Q: The target is a bacterial HTH cro/C1-type domain-containing protein.

Target sequence: MKNSIKVERARHDLTQEALAERLGVSRQTINSMEKGKYVPSTVLALKLADVFGVGVEALFALEESDWQKG

Starting antibody Fv: VH: EVQLVQSGAEVKKPGASVKVSCKASGYTFTDYGMHWVRQAPGQGLEWIGGIYLNADITKYRQKFQGRVTMTADTSTSTVYMELSSLRSEDTAVYYCARSLGLPTPSSSVADFGVWGQGTLVTVSS VL: DVQVTQSPSSLSASVGDRVTITCRSSQSLYSRFLGNELSWYLHKPGKAPQLLIYEASNRASGVPDRFSGSGSGTDFTLTISSLQPEDFATYYCMQYYDWPYTFGQGTKVEIK

A: All structures and binding outcomes here are computed predictions, not measurements.

Q: Numbering sequentially along the heavy (HC) and light (LC) chains, LC Leu34 rests against target His12, Leu14 and Val51. What happens to predicted binding with LC Leu34Tyr?

A: It weakens, and no reliable pose emerges. The larger ring may be hard to accommodate in these particular surroundings.

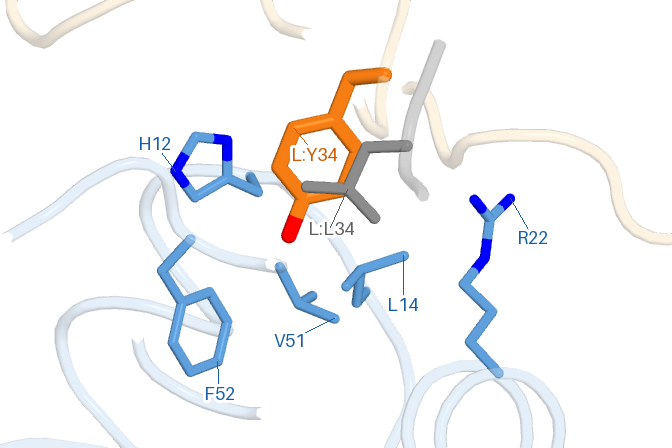
LC Leu34Tyr, with the old side chain gray, the new one orange, and target residues including His12, Leu14 and Val51 blue. Dashes in these pictures mark polar contacts in a single prediction; some don't hold up in repeat predictions, and the text doesn't count them.

Q: LC Ser31 grazes target Val51. Should we expect LC Ser31Met to improve the binder?

A: No, expect no meaningful change. Methionine reaches target His12 and Phe52, but that packing apparently adds little here, so the starting design remains the current lead.

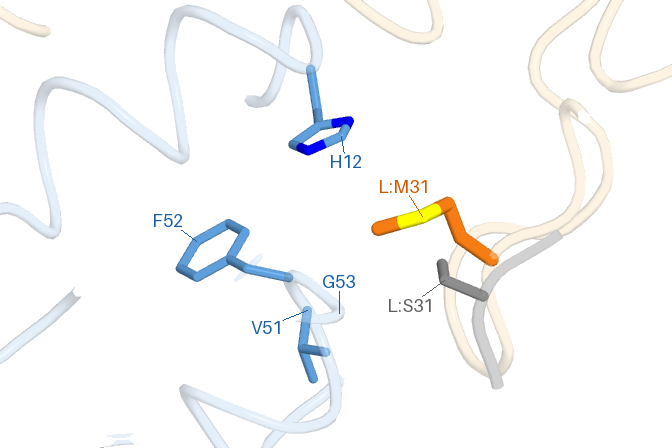
LC Ser31Met beside target His12, Val51 and Phe52.

Q: LC Glu37 hydrogen-bonds to target His12, and LC Trp99 covers target Val7, Ala10 and Arg11. Do LC Glu37Leu and Trp99Gln sacrifice predicted binding strength?

A: Yes, modelled strength falls, and the pose is uncertain. Losing tryptophan's broad surface is a plausible cause, though either edit could be responsible.

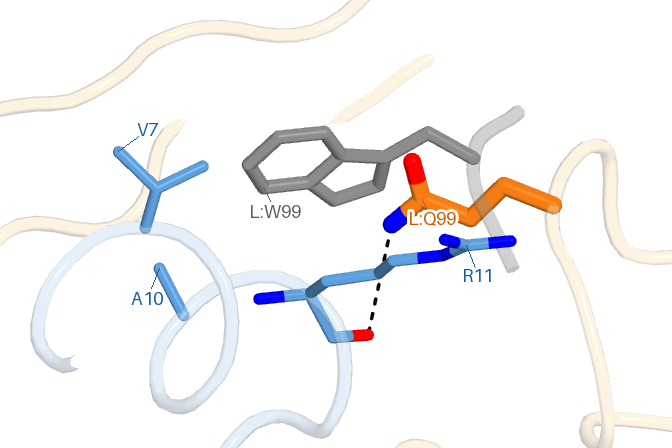
LC Trp99Gln beside target Val7, Ala10 and Arg11.

Q: HC Ala55 brushes target Lys6, Arg9 and Ala10, while HC Gly101 just reaches target Asp13. What happens with HC Ala55Lys and Gly101Arg?

A: Predicted binding gets weaker, with no dependable pose. The lysine may repel the target's nearby positive charges, or the arginine may crowd its loop.

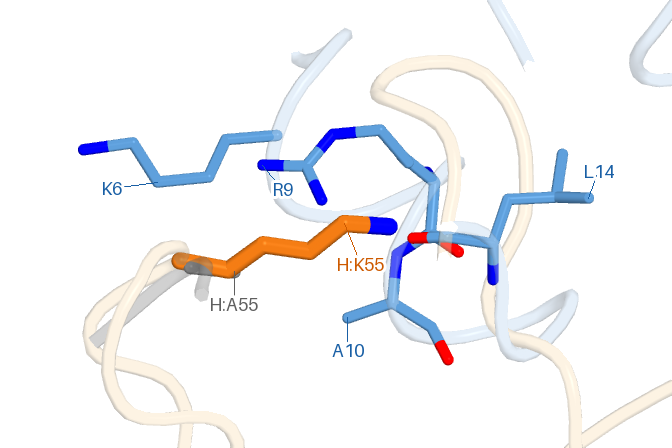
HC Ala55Lys, overlaid on the earlier pose, near target Lys6, Arg9 and Ala10.

Q: HC Leu102 leans on target Arg22. LC Phe33 makes a backbone hydrogen bond to that arginine and touches target Val51. Should we expect improvement from HC Leu102Tyr with LC Phe33Ser?

A: No, expect about the same. The tyrosine finds no lasting contact, while serine keeps both of phenylalanine's, suggesting that the LC ring is dispensable.

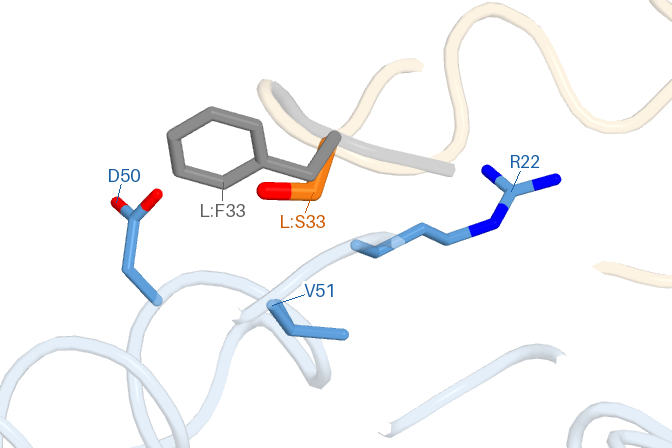
LC Phe33Ser beside target Arg22, Asp50 and Val51.

Q: Returning to LC Leu34, against target His12, Leu14 and Val51, does Leu34Ser sacrifice predicted strength?

A: Yes, computed strength drops, and the candidate cannot be placed reliably. Serine is probably too small and polar for this largely hydrophobic patch.

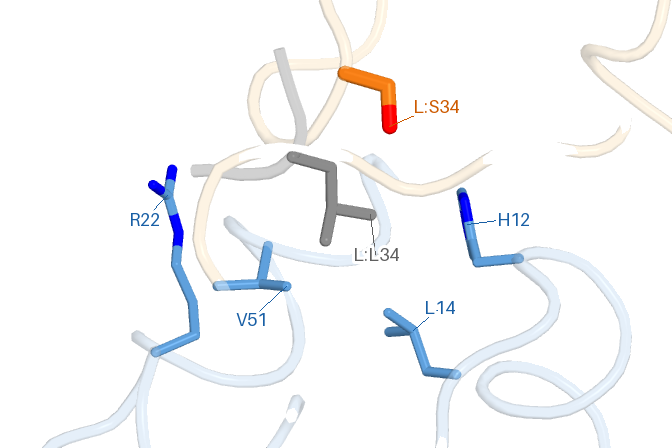
LC Leu34Ser beside target His12, Leu14 and Val51.

Q: HC Pro105 lies against target Glu21. What happens if we go with HC Pro105Gln?

A: Predicted binding is roughly unchanged. Glutamine only skims that glutamate, but HC Thr104 takes over the contact and HC Gly101 bonds backbone to backbone with target Asp13, perhaps compensating.

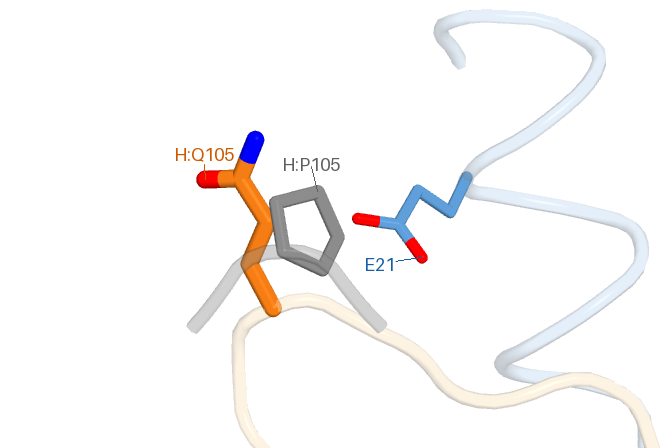
HC Pro105Gln beside target Glu21.

Q: HC His35 lightly touches target Asp13, and LC Phe33 meets target Arg22 and Val51. Should we expect HC His35Asn with LC Phe33Asp to help?

A: No, expect a decline. No trustworthy pose results. Since serine is tolerated at LC 33, repulsion from target Asp50 seems likelier than loss of the ring, although the HC edit may also matter.

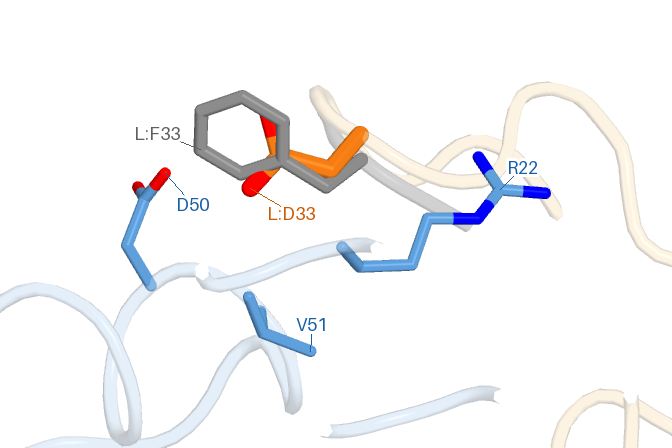
LC Phe33Asp, overlaid on the earlier pose, near target Arg22, Asp50 and Val51.

Q: Does HC Pro105Lys, replacing the proline against target Glu21, sacrifice predicted strength?

A: No, modelled strength is preserved. Lysine contacts that glutamate and adds a backbone hydrogen bond, but no salt bridge. This position seems permissive, and the current lead stays.

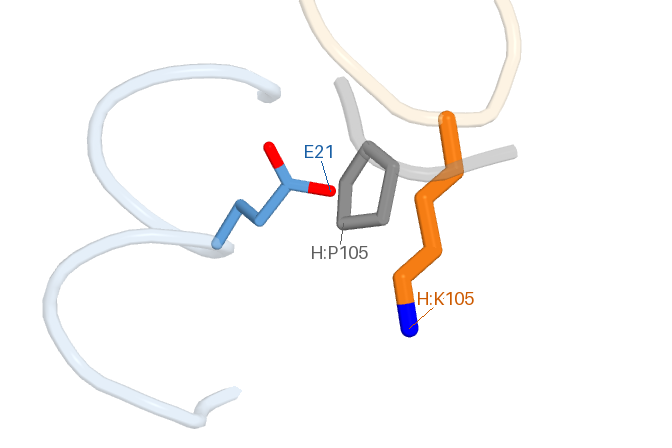
HC Pro105Lys beside target Glu21.

Q: HC Leu102 touches target Arg22, HC Pro103 grazes target Glu21, and LC Tyr101 hydrogen-bonds to the target backbone at Ala10 and Arg11. What happens with HC Leu102Ile, HC Pro103Ala and LC Tyr101Leu?

A: Binding is predicted to weaken, and the pose is unresolved. Leucine lacks tyrosine's bonding hydroxyl, a possible cause, but the HC edits could also reshape their loop.

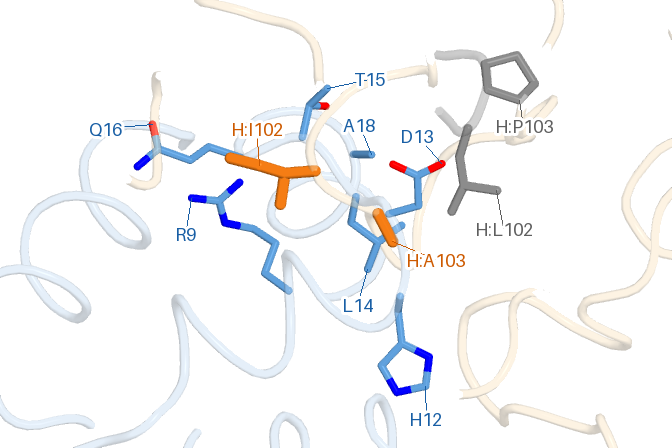
HC Leu102Ile and Pro103Ala, overlaid on the earlier pose, near target Asp13, Thr15 and Ala18.

Q: HC Asn54 and Leu100 make backbone hydrogen bonds to target Arg9 and Asp13 respectively, and LC Asp98 salt-bridges target Arg11. Should we expect improvement from HC Asn54Val, HC Leu100Pro and LC Asp98Arg?

A: No, expect a worse binder, with no settled pose. The charge reversal may repel target Arg11, and proline cannot donate a backbone hydrogen bond, but the effects cannot be separated.

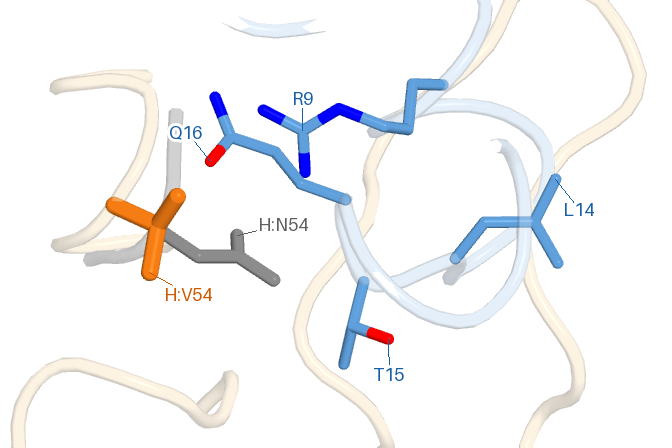
HC Asn54Val, overlaid on the earlier pose, near target Arg9 and Gln16.

Q: HC Asn54 bonds to target Arg9, LC Ser31 grazes target Val51, and LC Glu37 bonds to target His12. Do HC Asn54Asp, LC Ser31Met and LC Glu37Lys sacrifice predicted strength?

A: No, predicted strength improves greatly, and this candidate becomes the current lead. Aspartate salt-bridges target Arg9, methionine nestles against target His12 and Phe52, and lysine lies alongside that histidine. LC Leu34 and Tyr97 gain backbone hydrogen bonds to target Arg22 and His12 respectively. Methionine alone changes little, so the charge edits, or the combination, probably account for the gain.

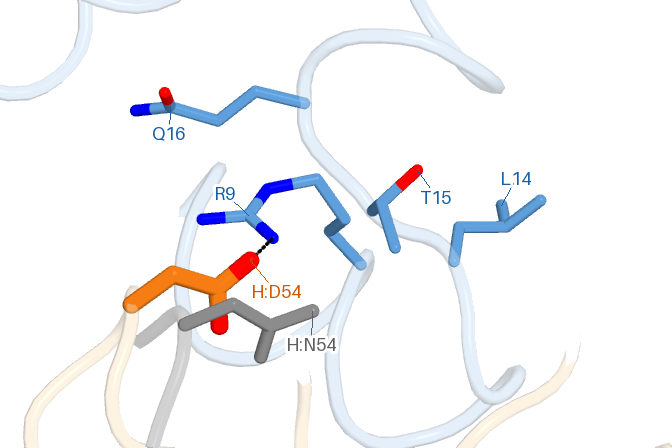
HC Asn54Asp beside target Arg9 and Gln16.

Q: HC Tyr52 touches target Ala10, HC Asp54 pairs with target Arg9, and LC Tyr101 now bonds to the target backbone at Ala10, Arg11 and Asp13. What happens with HC Tyr52Phe, HC Asp54Val and LC Tyr101Pro?

A: Predicted binding gets much weaker, with no credible pose. Removing both the salt bridge and the LC tyrosine's hydrogen bonds is a likely explanation.

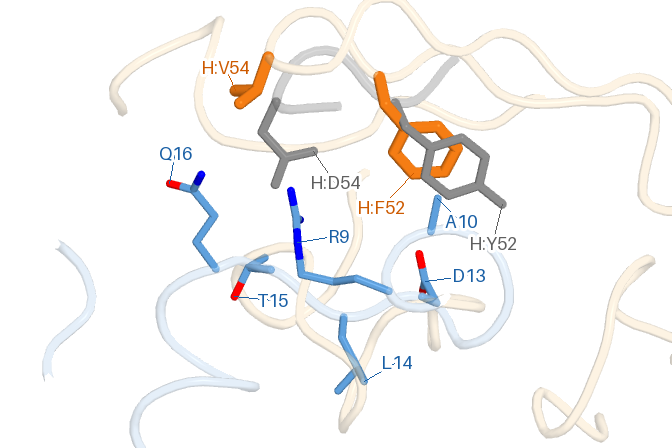
HC Asp54Val and Tyr52Phe, overlaid on the earlier pose, near target Arg9, Ala10 and Asp13.

Q: HC Asp54 holds that salt bridge, HC Gly113 has no stable target contact, and LC Met31 meets target His12 and Phe52. Should we expect HC Asp54Glu, HC Gly113Ala and LC Met31Gly to help?

A: No, expect a steep decline. The pose is unreliable. Glycine gives up methionine's packing, glutamate may be too long, and alanine could disturb its loop; any might contribute.

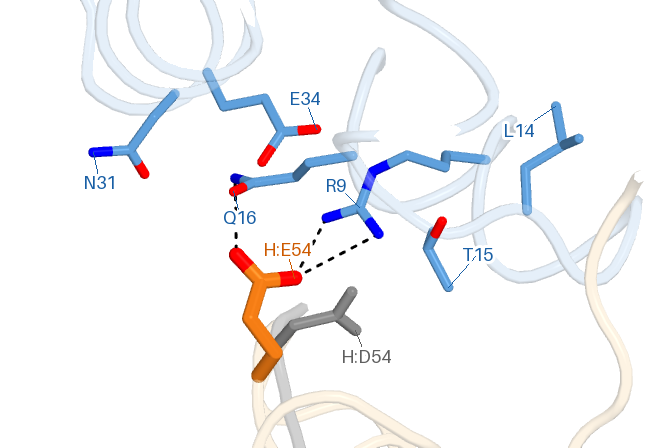
HC Asp54Glu beside target Arg9, Gln16 and Glu34.

Q: LC Leu34 now touches target Leu14, Arg22 and Val51, with a backbone hydrogen bond to the arginine. Does LC Leu34Tyr sacrifice predicted strength here?

A: No, computed strength holds, and the current lead stays. Tyrosine keeps the packing, reaches target Leu19 and bonds to its backbone instead of to the arginine. This edit harms the starting design, so the intervening edits apparently help accommodate the ring.

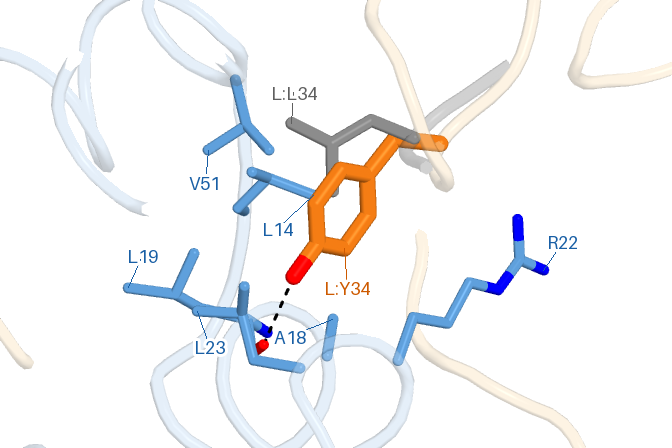
LC Leu34Tyr beside target Leu14, Leu19, Arg22 and Val51.

Q: LC Phe33 still has its backbone bond to target Arg22 and its contact with target Val51. What happens with LC Phe33Leu?

A: Predicted binding improves, making this the current lead. Leucine keeps both interactions, and HC Ile57 picks up target Ala10. These contacts do not clearly explain the gain.

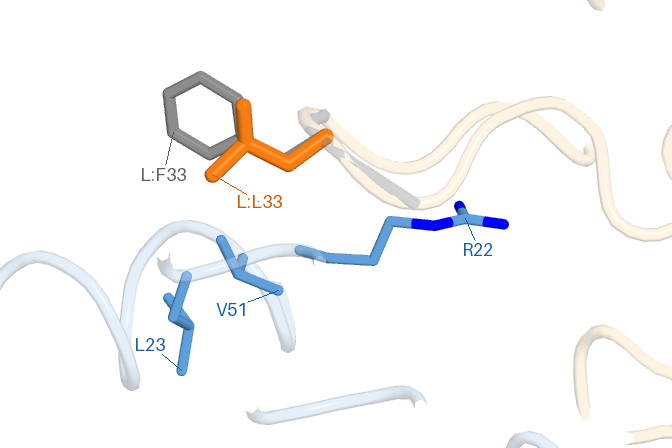
LC Phe33Leu beside target Arg22, Leu23 and Val51.

Q: HC Ile57 touches target Ala10, and LC Leu34 sits against target Leu14, Arg22 and Val51. Should we expect improvement from HC Ile57Leu with LC Leu34Tyr?

A: Yes, improvement is expected, and both edits join the current lead. The new leucine spans target Val7 and Ala10, tyrosine again engages target Leu19, and LC Met31 adds target Leu14 and Val51. Tyrosine alone is neutral in the previous lead, so the gain may reflect HC Leu57 or cooperation among the edits, including LC Leu33.

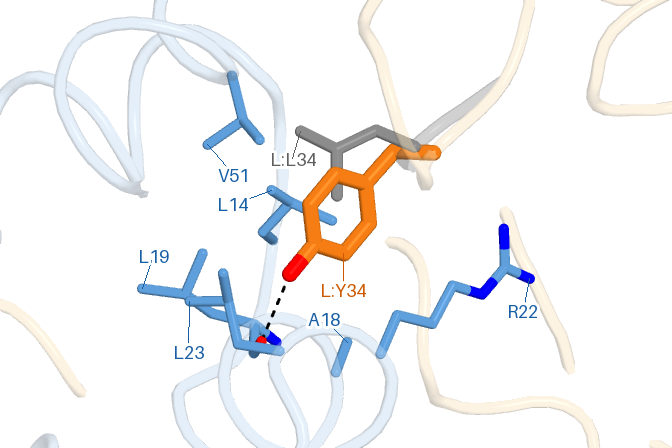
LC Leu34Tyr among target Leu14, Leu19, Arg22 and Val51.

Q: HC Leu57 and LC Trp99 both cover target Val7 and Ala10, the tryptophan also touches target Arg11, and HC Ser99 hydrogen-bonds to target Asp13. Do HC Leu57Gln, HC Ser99Arg and LC Trp99Glu sacrifice predicted strength?

A: Yes, predicted strength falls sharply. The pose shifts, with arginine salt-bridging target Asp13, glutamate pairing with target Arg11, and glutamine keeping only target Val7. The new bridges probably cannot repay the lost hydrophobic packing and broken contacts elsewhere, including HC Asp31's bridge to target Arg27.

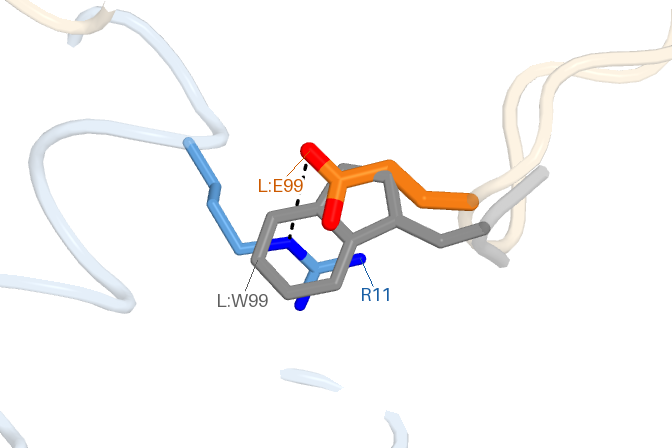
LC Trp99Glu beside target Arg11, with the old binder overlaid on the new pose.

Q: Which candidate is best overall?

A: The one carrying HC Asn54Asp and Ile57Leu with LC Ser31Met, Phe33Leu, Leu34Tyr and Glu37Lys. It is predicted to bind far better than the start, with a confidently modelled interface.

Its sequence: VH: EVQLVQSGAEVKKPGASVKVSCKASGYTFTDYGMHWVRQAPGQGLEWIGGIYLDADLTKYRQKFQGRVTMTADTSTSTVYMELSSLRSEDTAVYYCARSLGLPTPSSSVADFGVWGQGTLVTVSS VL: DVQVTQSPSSLSASVGDRVTITCRSSQSLYMRLYGNKLSWYLHKPGKAPQLLIYEASNRASGVPDRFSGSGSGTDFTLTISSLQPEDFATYYCMQYYDWPYTFGQGTKVEIK

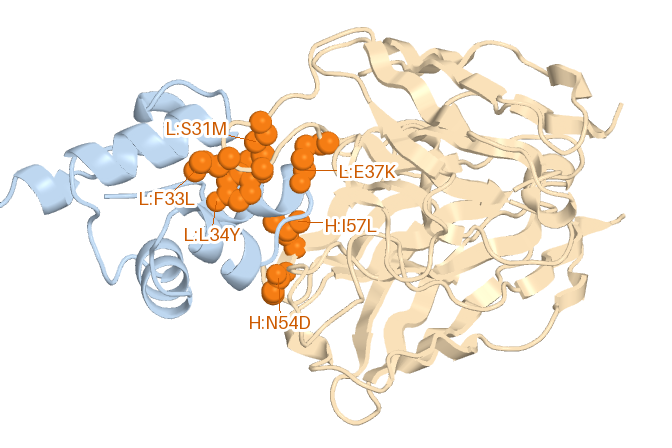
The final complex, with the target pale blue, the binder pale orange and side chains that differ from the start as orange spheres.

Q: What does this target want from a binder?

A: The predictions favor hydrophobic cover on two patches: HC Leu57 and LC Trp99 over target Val7 and Ala10, and LC Met31, Leu33 and Tyr34 around target Leu14 and Val51. Between them, they favor hydrogen bonding, from LC Tyr101 and Lys37 to the target backbone and from HC His35 and Ser99 to target Asp13. Acidic HC Asp54, LC Asp98 and LC Glu55 meet target Arg9, Arg11 and Arg22 respectively, while HC 105 tolerates change.

They disfavor a small polar residue at LC 34, and accept tyrosine there only in suitable surroundings. Less certainly, because those edits come in groups, they argue against placing like charges together, removing LC Tyr101, or trading hydrophobic packing for extra salt bridges.